The starting design is a 120-residue nanobody set against a DUF1488 family protein from Paraburkholderia domus.

Target: MDVVDFAAGVSSDGSAIAFRLSGRIGDAECAITREALEVHFWLPVGADASRMLRTFADGRNRIVAVAERKMRARPGQPVRLNSHDFGAKR

Starting nanobody: QVQLQESGGGLVQAGGSLRLSCAASGSISEIPPMGWYRQAPGKEREQVAGIASDGYTNYADSVKGRFTISRDNDTVYLQMNSLKPEDTAVYYCAARLLYSGDGGGWSEYWGQGTQVTVSS

Structure prediction before any mutation:
Amino acid sequence: MDVVDFAAGVSSDGSAIAFRLSGRIGDAECAITREALEVHFWLPVGADASRMLRTFADGRNRIVAVAERKMRARPGQPVRLNSHDFGAKR
Amino acid sequence: QVQLQESGGGLVQAGGSLRLSCAASGSISEIPPMGWYRQAPGKEREQVAGIASDGYTNYADSVKGRFTISRDNDTVYLQMNSLKPEDTAVYYCAARLLYSGDGGGWSEYWGQGTQVTVSS
């Protein structure tokens, strides 16, 4: 699966990045929350949209892997990635 | 809830190496994101390196290629190579704990800090 580069953008309230996955198993509308980027990708608190997009791009492979996993679990549904989607149990 | 204990600081000549350790203990149900920060006299605290629960790492530009963060169970390490006098600072370990539920909030817990001094 791969992110469609021109589809990624910060939501109007700054709370998430919306992006689209496309590939052999289909397409999915996705989002990743600001909080997930802060906690797991070290986005500075209060960062502007430009910094959010840069942080997203730097973490792209990890974000896509997690999104693809959620997409496979619920085919045809929008995928929303929050802070808990990147955690690991002890 | 979480206690962090740093060790490994000290005095070293420029070009030398140090390895910092941060042991996390307490009631932790998930592997937390952890990181290292530093604060030099008269300057603001800055992020140096972070390691996510699944091993994803992040570095400040000023230390890329010289510092390496790693994790073994509940202990996080910072290997610092090619040290420069400008790396002199108190180094702090931090852990990030997610709140229960779907709110997305988190808290940060800090250690006491360990002094690193790099002489020329």

Numbering is sequential along each chain, not by an antibody scheme. Every structure, gain and loss described here is a computational estimate, not a measurement.

The binder's Pro33, Gln47, Ala52 and Asn58 gather around target Trp42. In CDR2, Asp54 forms a salt bridge with target Arg62, and Tyr56 lies against target Phe41, Gly59 and Arg62. CDR3 covers target Val39 with Arg96, Leu98 and Trp106, while the binder's Ile28, Ile31 and Asp74 hold the target's C-terminal tail.

The first mutation is P33F, at the CDR1 proline resting on target Trp42. Under this variant, interaction with the target is predicted to be strongly favoured, and it becomes the template. Phe33 reaches target His40 and Phe41 as well as Trp42. Binder Pro32 now meets target Val39 and His40, and binder Gln47 hydrogen-bonds to the backbone of target Trp42. Polar links to the tail are lost, but fuller packing by the aromatic ring probably outweighs them.

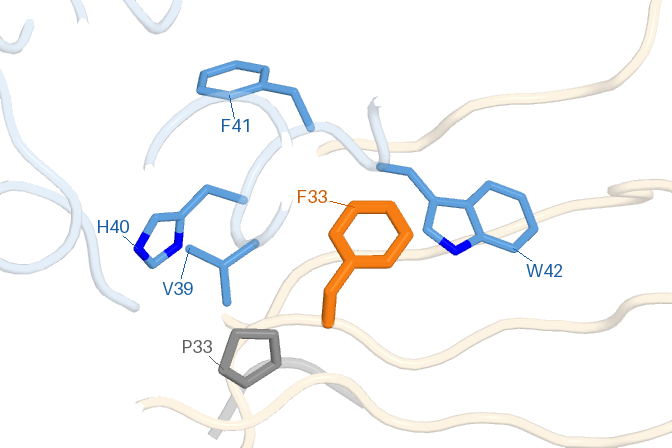
P33F, with the old side chain gray, the new one orange, and target Val39, His40, Phe41 and Trp42 blue. Only one of the repeated predictions is pictured each time, with dashes for its possible hydrogen bonds; the text counts only contacts that most of the models share.

Y99T/E108W changes CDR3 residues that graze target His84 and Trp42, respectively. Modelling suggests that the pair greatly loosens binding relative to the template. No reliable pose emerges, and neither mutation can be singled out.

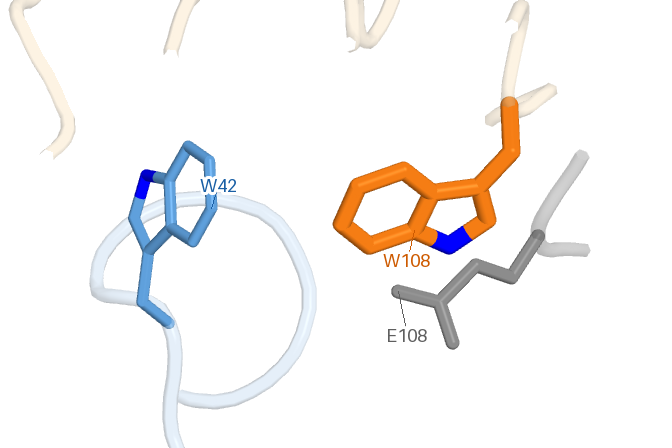
E108W beside target Trp42.

D54S/G104S replaces the aspartate paired with target Arg62 and a CDR3 glycine whose backbone hydrogen-bonds to target Ser83. In predicted binding, this design is severely impaired. Its placement is uncertain; the cause could be the missing charge, the loss of glycine's flexibility, or both.

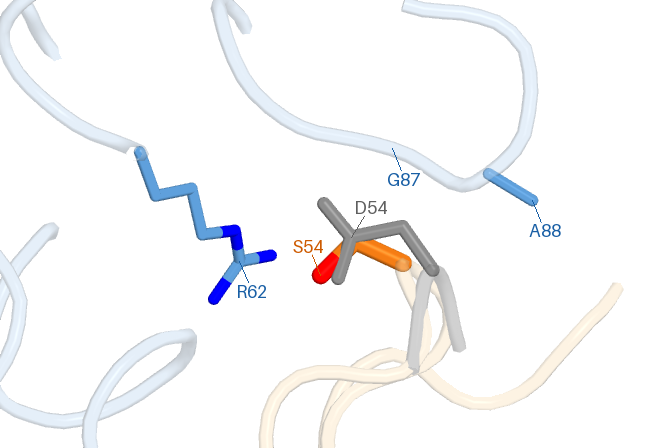
D54S laid onto the template's pose, with target Arg62, Gly87 and Ala88.

G35F puts a ring on a CDR1 position that only brushes target Trp42. Should it be adopted, the target is expected to be held far more weakly. The model settles on no clear complex, perhaps because there is no room for a side chain here.

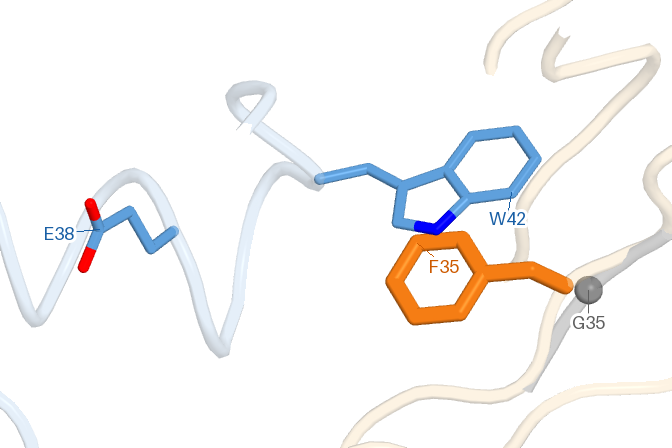
G35F overlaid on the template's pose, near target Glu38 and Trp42.

P32L alters the CDR1 proline lying against target Val39 and His40. With leucine there, the computed interaction is heavily disfavoured. There is no dependable pose to inspect, but proline's rigid ring may shape the loop that presents Phe33.

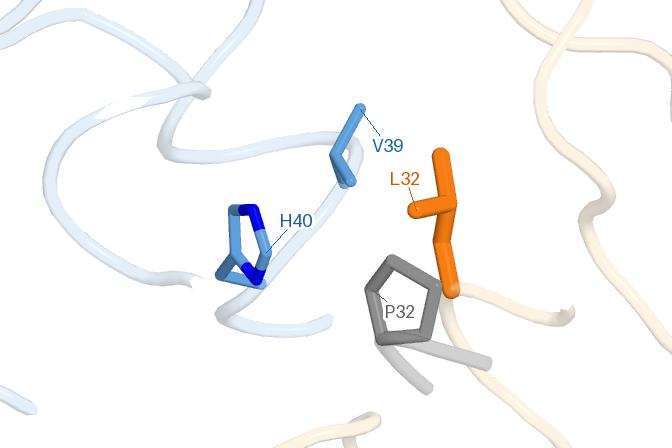
P32L with target Val39 and His40.

W106Y exchanges the CDR3 tryptophan that hydrogen-bonds to target Glu38 and contacts Glu38, Val39 and Val45. The modelled complex suggests much looser binding than the template's. Tyrosine keeps the hydrogen bond but misses Val45, and binder Arg96 loses its packing against target Val39 and Trp42. The CDR3 backbone also trades a bond to target Ser83 for one to Glu35. The smaller, more polar ring probably covers this patch less well.

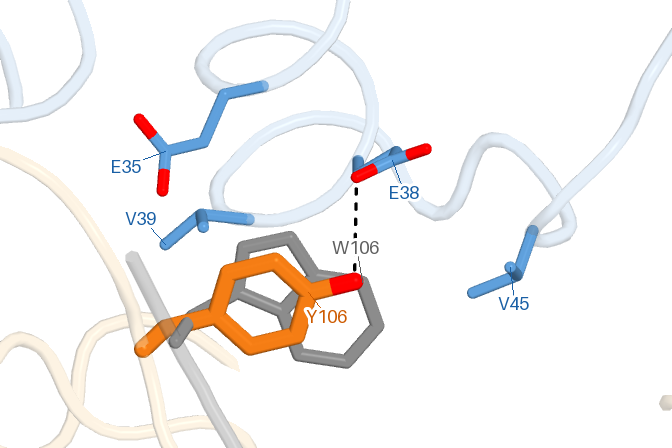
W106Y among target Glu35, Glu38, Val39 and Val45.

P32T/E108K changes the proline on target Val39 and His40 and reverses a CDR3 charge at the edge of target Trp42. Binding-wise, the design is predicted to be greatly impaired. It has no well-defined pose, which fits a need for proline, although the lysine may contribute.

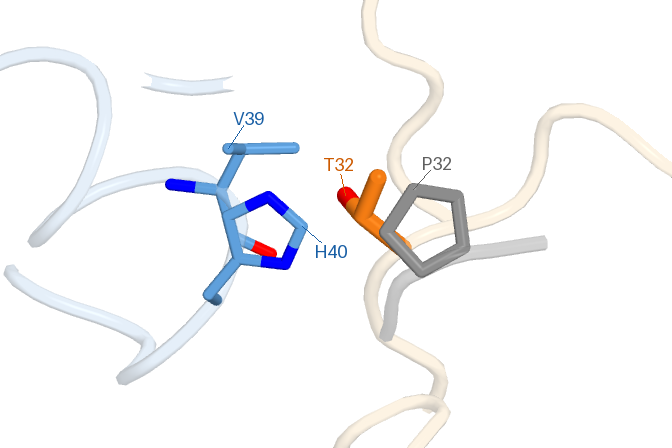
P32T placed on the template's pose, with target Val39 and His40.

G35N gives the binder glycine bordering target Trp42 a polar side chain. If it is adopted, the predicted hold on the target is far weaker. No convincing complex forms. Since asparagine and phenylalanine fare alike, limited space is a likelier reason than polarity.

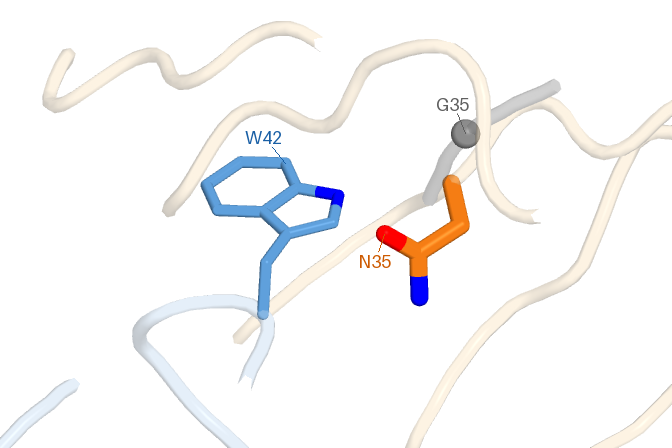
G35N next to target Trp42.

R96Q replaces the CDR3 arginine that hydrogen-bonds to the backbone of target Glu38 and Leu43 and lies along Val39 and Trp42. Under this variant, the modelled interaction is strongly disfavoured. The pose is unresolved; glutamine is shorter and neutral, and probably cannot bridge those backbone carbonyls.

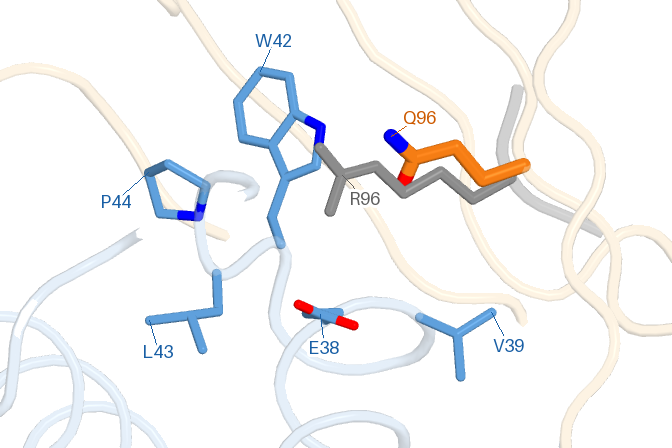
R96Q laid onto the template's pose, with target Glu38, Val39, Trp42 and Leu43.

W106F returns to the binder tryptophan on target Glu38, Val39 and Val45. The model suggests that it loosens binding, though less than tyrosine does. Phenylalanine keeps that packing but loses the Glu38 hydrogen bond, and binder Arg96 slips off target Val39. Comparing the two replacements, hydrophobic coverage out to Val45 seems to matter more than the hydrogen bond.

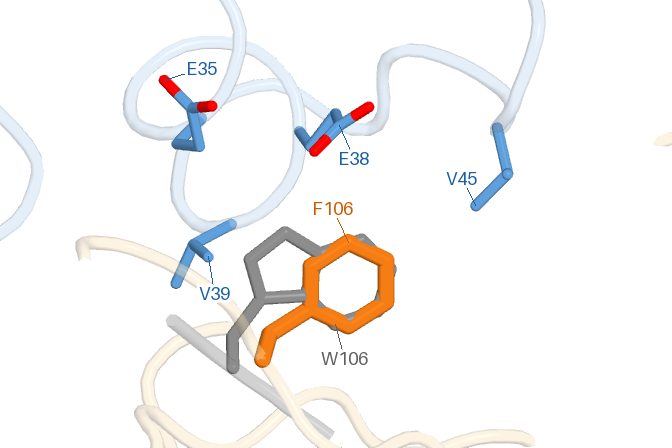
W106F among target Glu35, Glu38, Val39 and Val45.

G103M changes a CDR3 glycine with no lasting target contact. Computed binding is sharply impaired. No trustworthy pose results, and contacts do not explain the loss, though the loop may need glycine to turn.

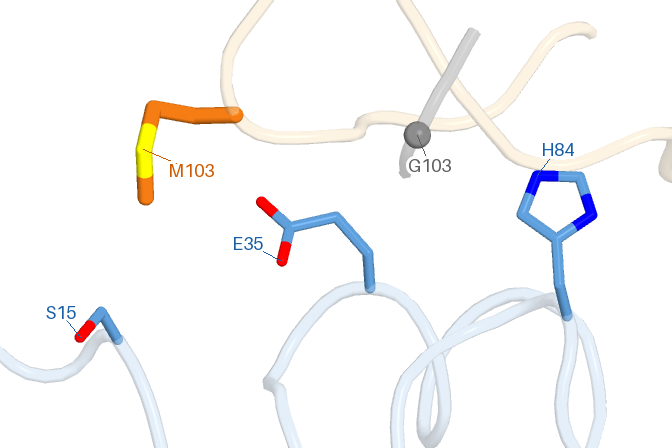
G103M overlaid on the template's pose, with target Ser15, Glu35 and His84.

L97Q alters another CDR3 residue that makes no regular contact with the target. With it adopted, the target is expected to be held more tightly, and P33F/L97Q becomes the template. Gln97 itself stays out of contact, but binder Gly105 gains a backbone hydrogen bond to target Glu35, which binder Trp106 now also touches. The bond from binder Gly104 to target Ser83 is lost. The benefit looks indirect, possibly a resettling of the loop.

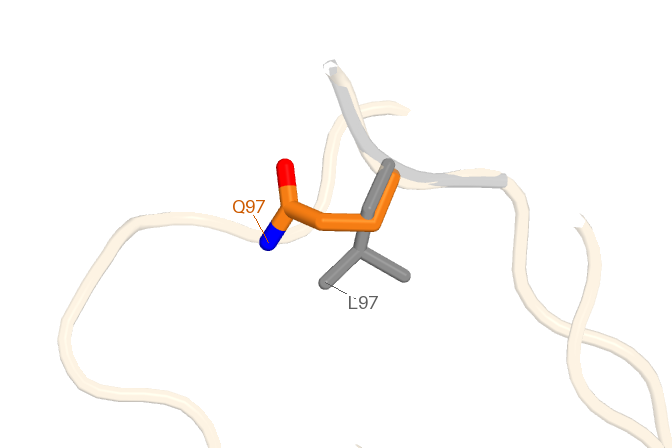
L97Q, with no target residue near enough to draw.

A52G removes a CDR2 methyl group that lightly touches target His40 and Arg62. Under this variant, interaction is predicted to be disfavoured. Gly52 has no stable contact, binder Phe33 loses target Phe41, and binder Trp106 loses target Glu35. Alanine may fill a small gap or stiffen CDR2.

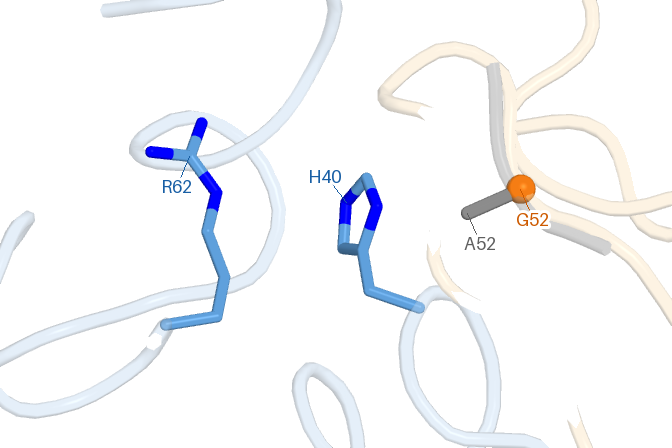
A52G near target His40 and Arg62.

R96I puts a branched hydrophobic residue in place of the arginine bonded to the backbone of target Glu38 and Leu43. Modelling points to much looser binding than the template's. The binder finds no definite position. As with glutamine, the likely cause is the loss of arginine's reach and its hydrogen-bonding guanidinium group.

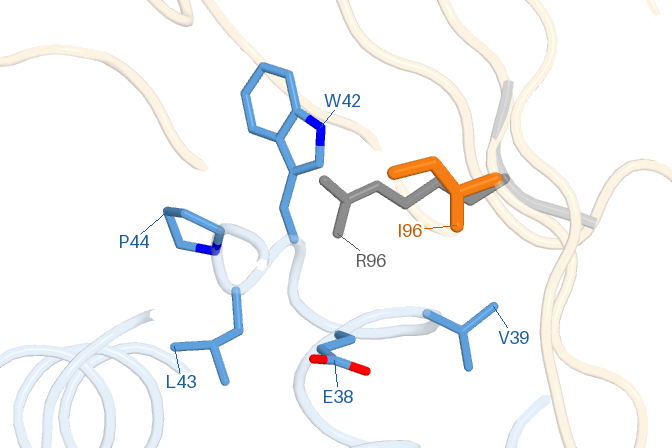
R96I placed on the template's pose, with target Glu38, Val39, Trp42 and Leu43.

L98G strips the CDR3 side chain that leans on target Val39. Binding-wise, the design is computed to be impaired. Gly98 only skims Val39, binder Arg96 loses its packing there, and framework Tyr37 loses a hydrogen bond to target Trp42. Leucine probably both covers the valine and supports neighbouring contacts.

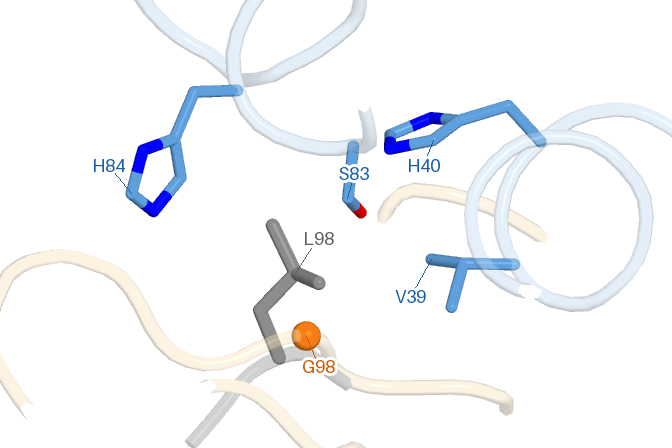
L98G with target Val39, His40, Ser83 and His84.

E30D/P32V shortens a CDR1 glutamate at the fringe of target Gly87 and Ala88 and replaces the proline on target Val39 and His40. Should both be adopted, the modelled grip on the target is far weaker. Val32 keeps the proline's contacts, while Asp30 makes no persistent ones, and CDR3 gains target His84 but releases Glu35. The mutations are not separated, but the result again fits a role for proline's backbone shape.

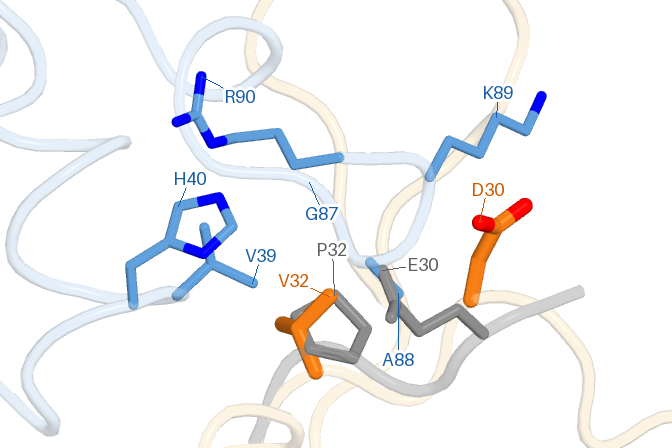
P32V and E30D, with target Val39, His40 and Gly87 through Arg90.

Y56W/Y99D enlarges the CDR2 ring lying on target Phe41, Asp58, Gly59 and Arg62, and puts a charge on a CDR3 position with no consistent contact. Under this variant, the predicted interaction is favoured, and both mutations join the template. Trp56 meets the same target residues, and Asp99 remains unengaged. CDR3 regains target Ser83 in place of Glu35, and binder Phe33 loses target Phe41. The broader ring may cover its patch better, but the contacts do not show which mutation helps.

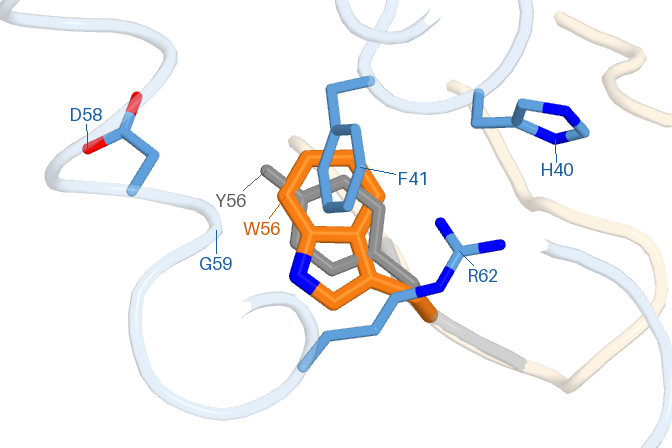
Y56W against target His40, Phe41, Asp58, Gly59 and Arg62.

The best design overall is P33F/Y56W/L97Q/Y99D, with a confidently modelled interface and far better predicted binding than the start.

Final nanobody: QVQLQESGGGLVQAGGSLRLSCAASGSISEIPFMGWYRQAPGKEREQVAGIASDGWTNYADSVKGRFTISRDNDTVYLQMNSLKPEDTAVYYCAARQLDSGDGGGWSEYWGQGTQVTVSS

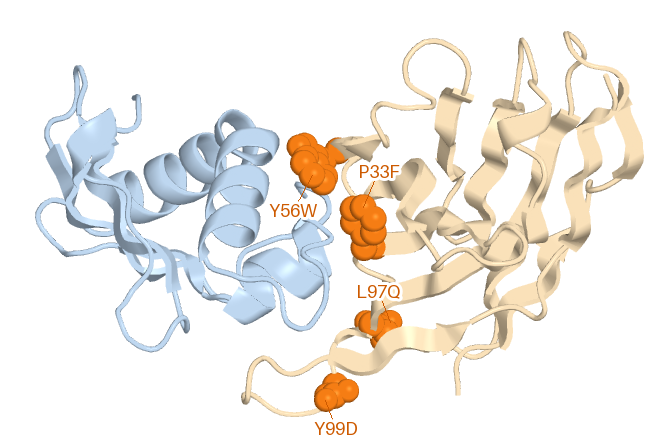
The whole final complex, with the target pale blue, the binder pale orange, and side chains that differ from the start as orange spheres.

The predictions favour a binder that wraps the target's stretch from Glu38 to Val45, especially Val39 and Trp42. In CDR1, that means a rigid proline at 32 and an aromatic phenylalanine at 33, with framework Tyr37 and Gln47 hydrogen-bonding to target Trp42. In CDR3, it means arginine at 96 to reach the target backbone, hydrophobic leucine at 98, and tryptophan at 106 for both broad packing and a hydrogen bond. Around target Arg62, the favoured CDR2 has alanine at 52, a large aromatic at 56 and an acid at 54, though the last two are tested only in paired mutations. Binder positions 97 and 99 accept polar residues.

The predictions argue against adding side chains at binder Gly35 or Gly103, replacing Pro32 or Arg96, shrinking Trp106, or cutting Ala52 or Leu98 back to glycine. Contacts with the target's tail appear more expendable than close packing around its Val39 and Trp42.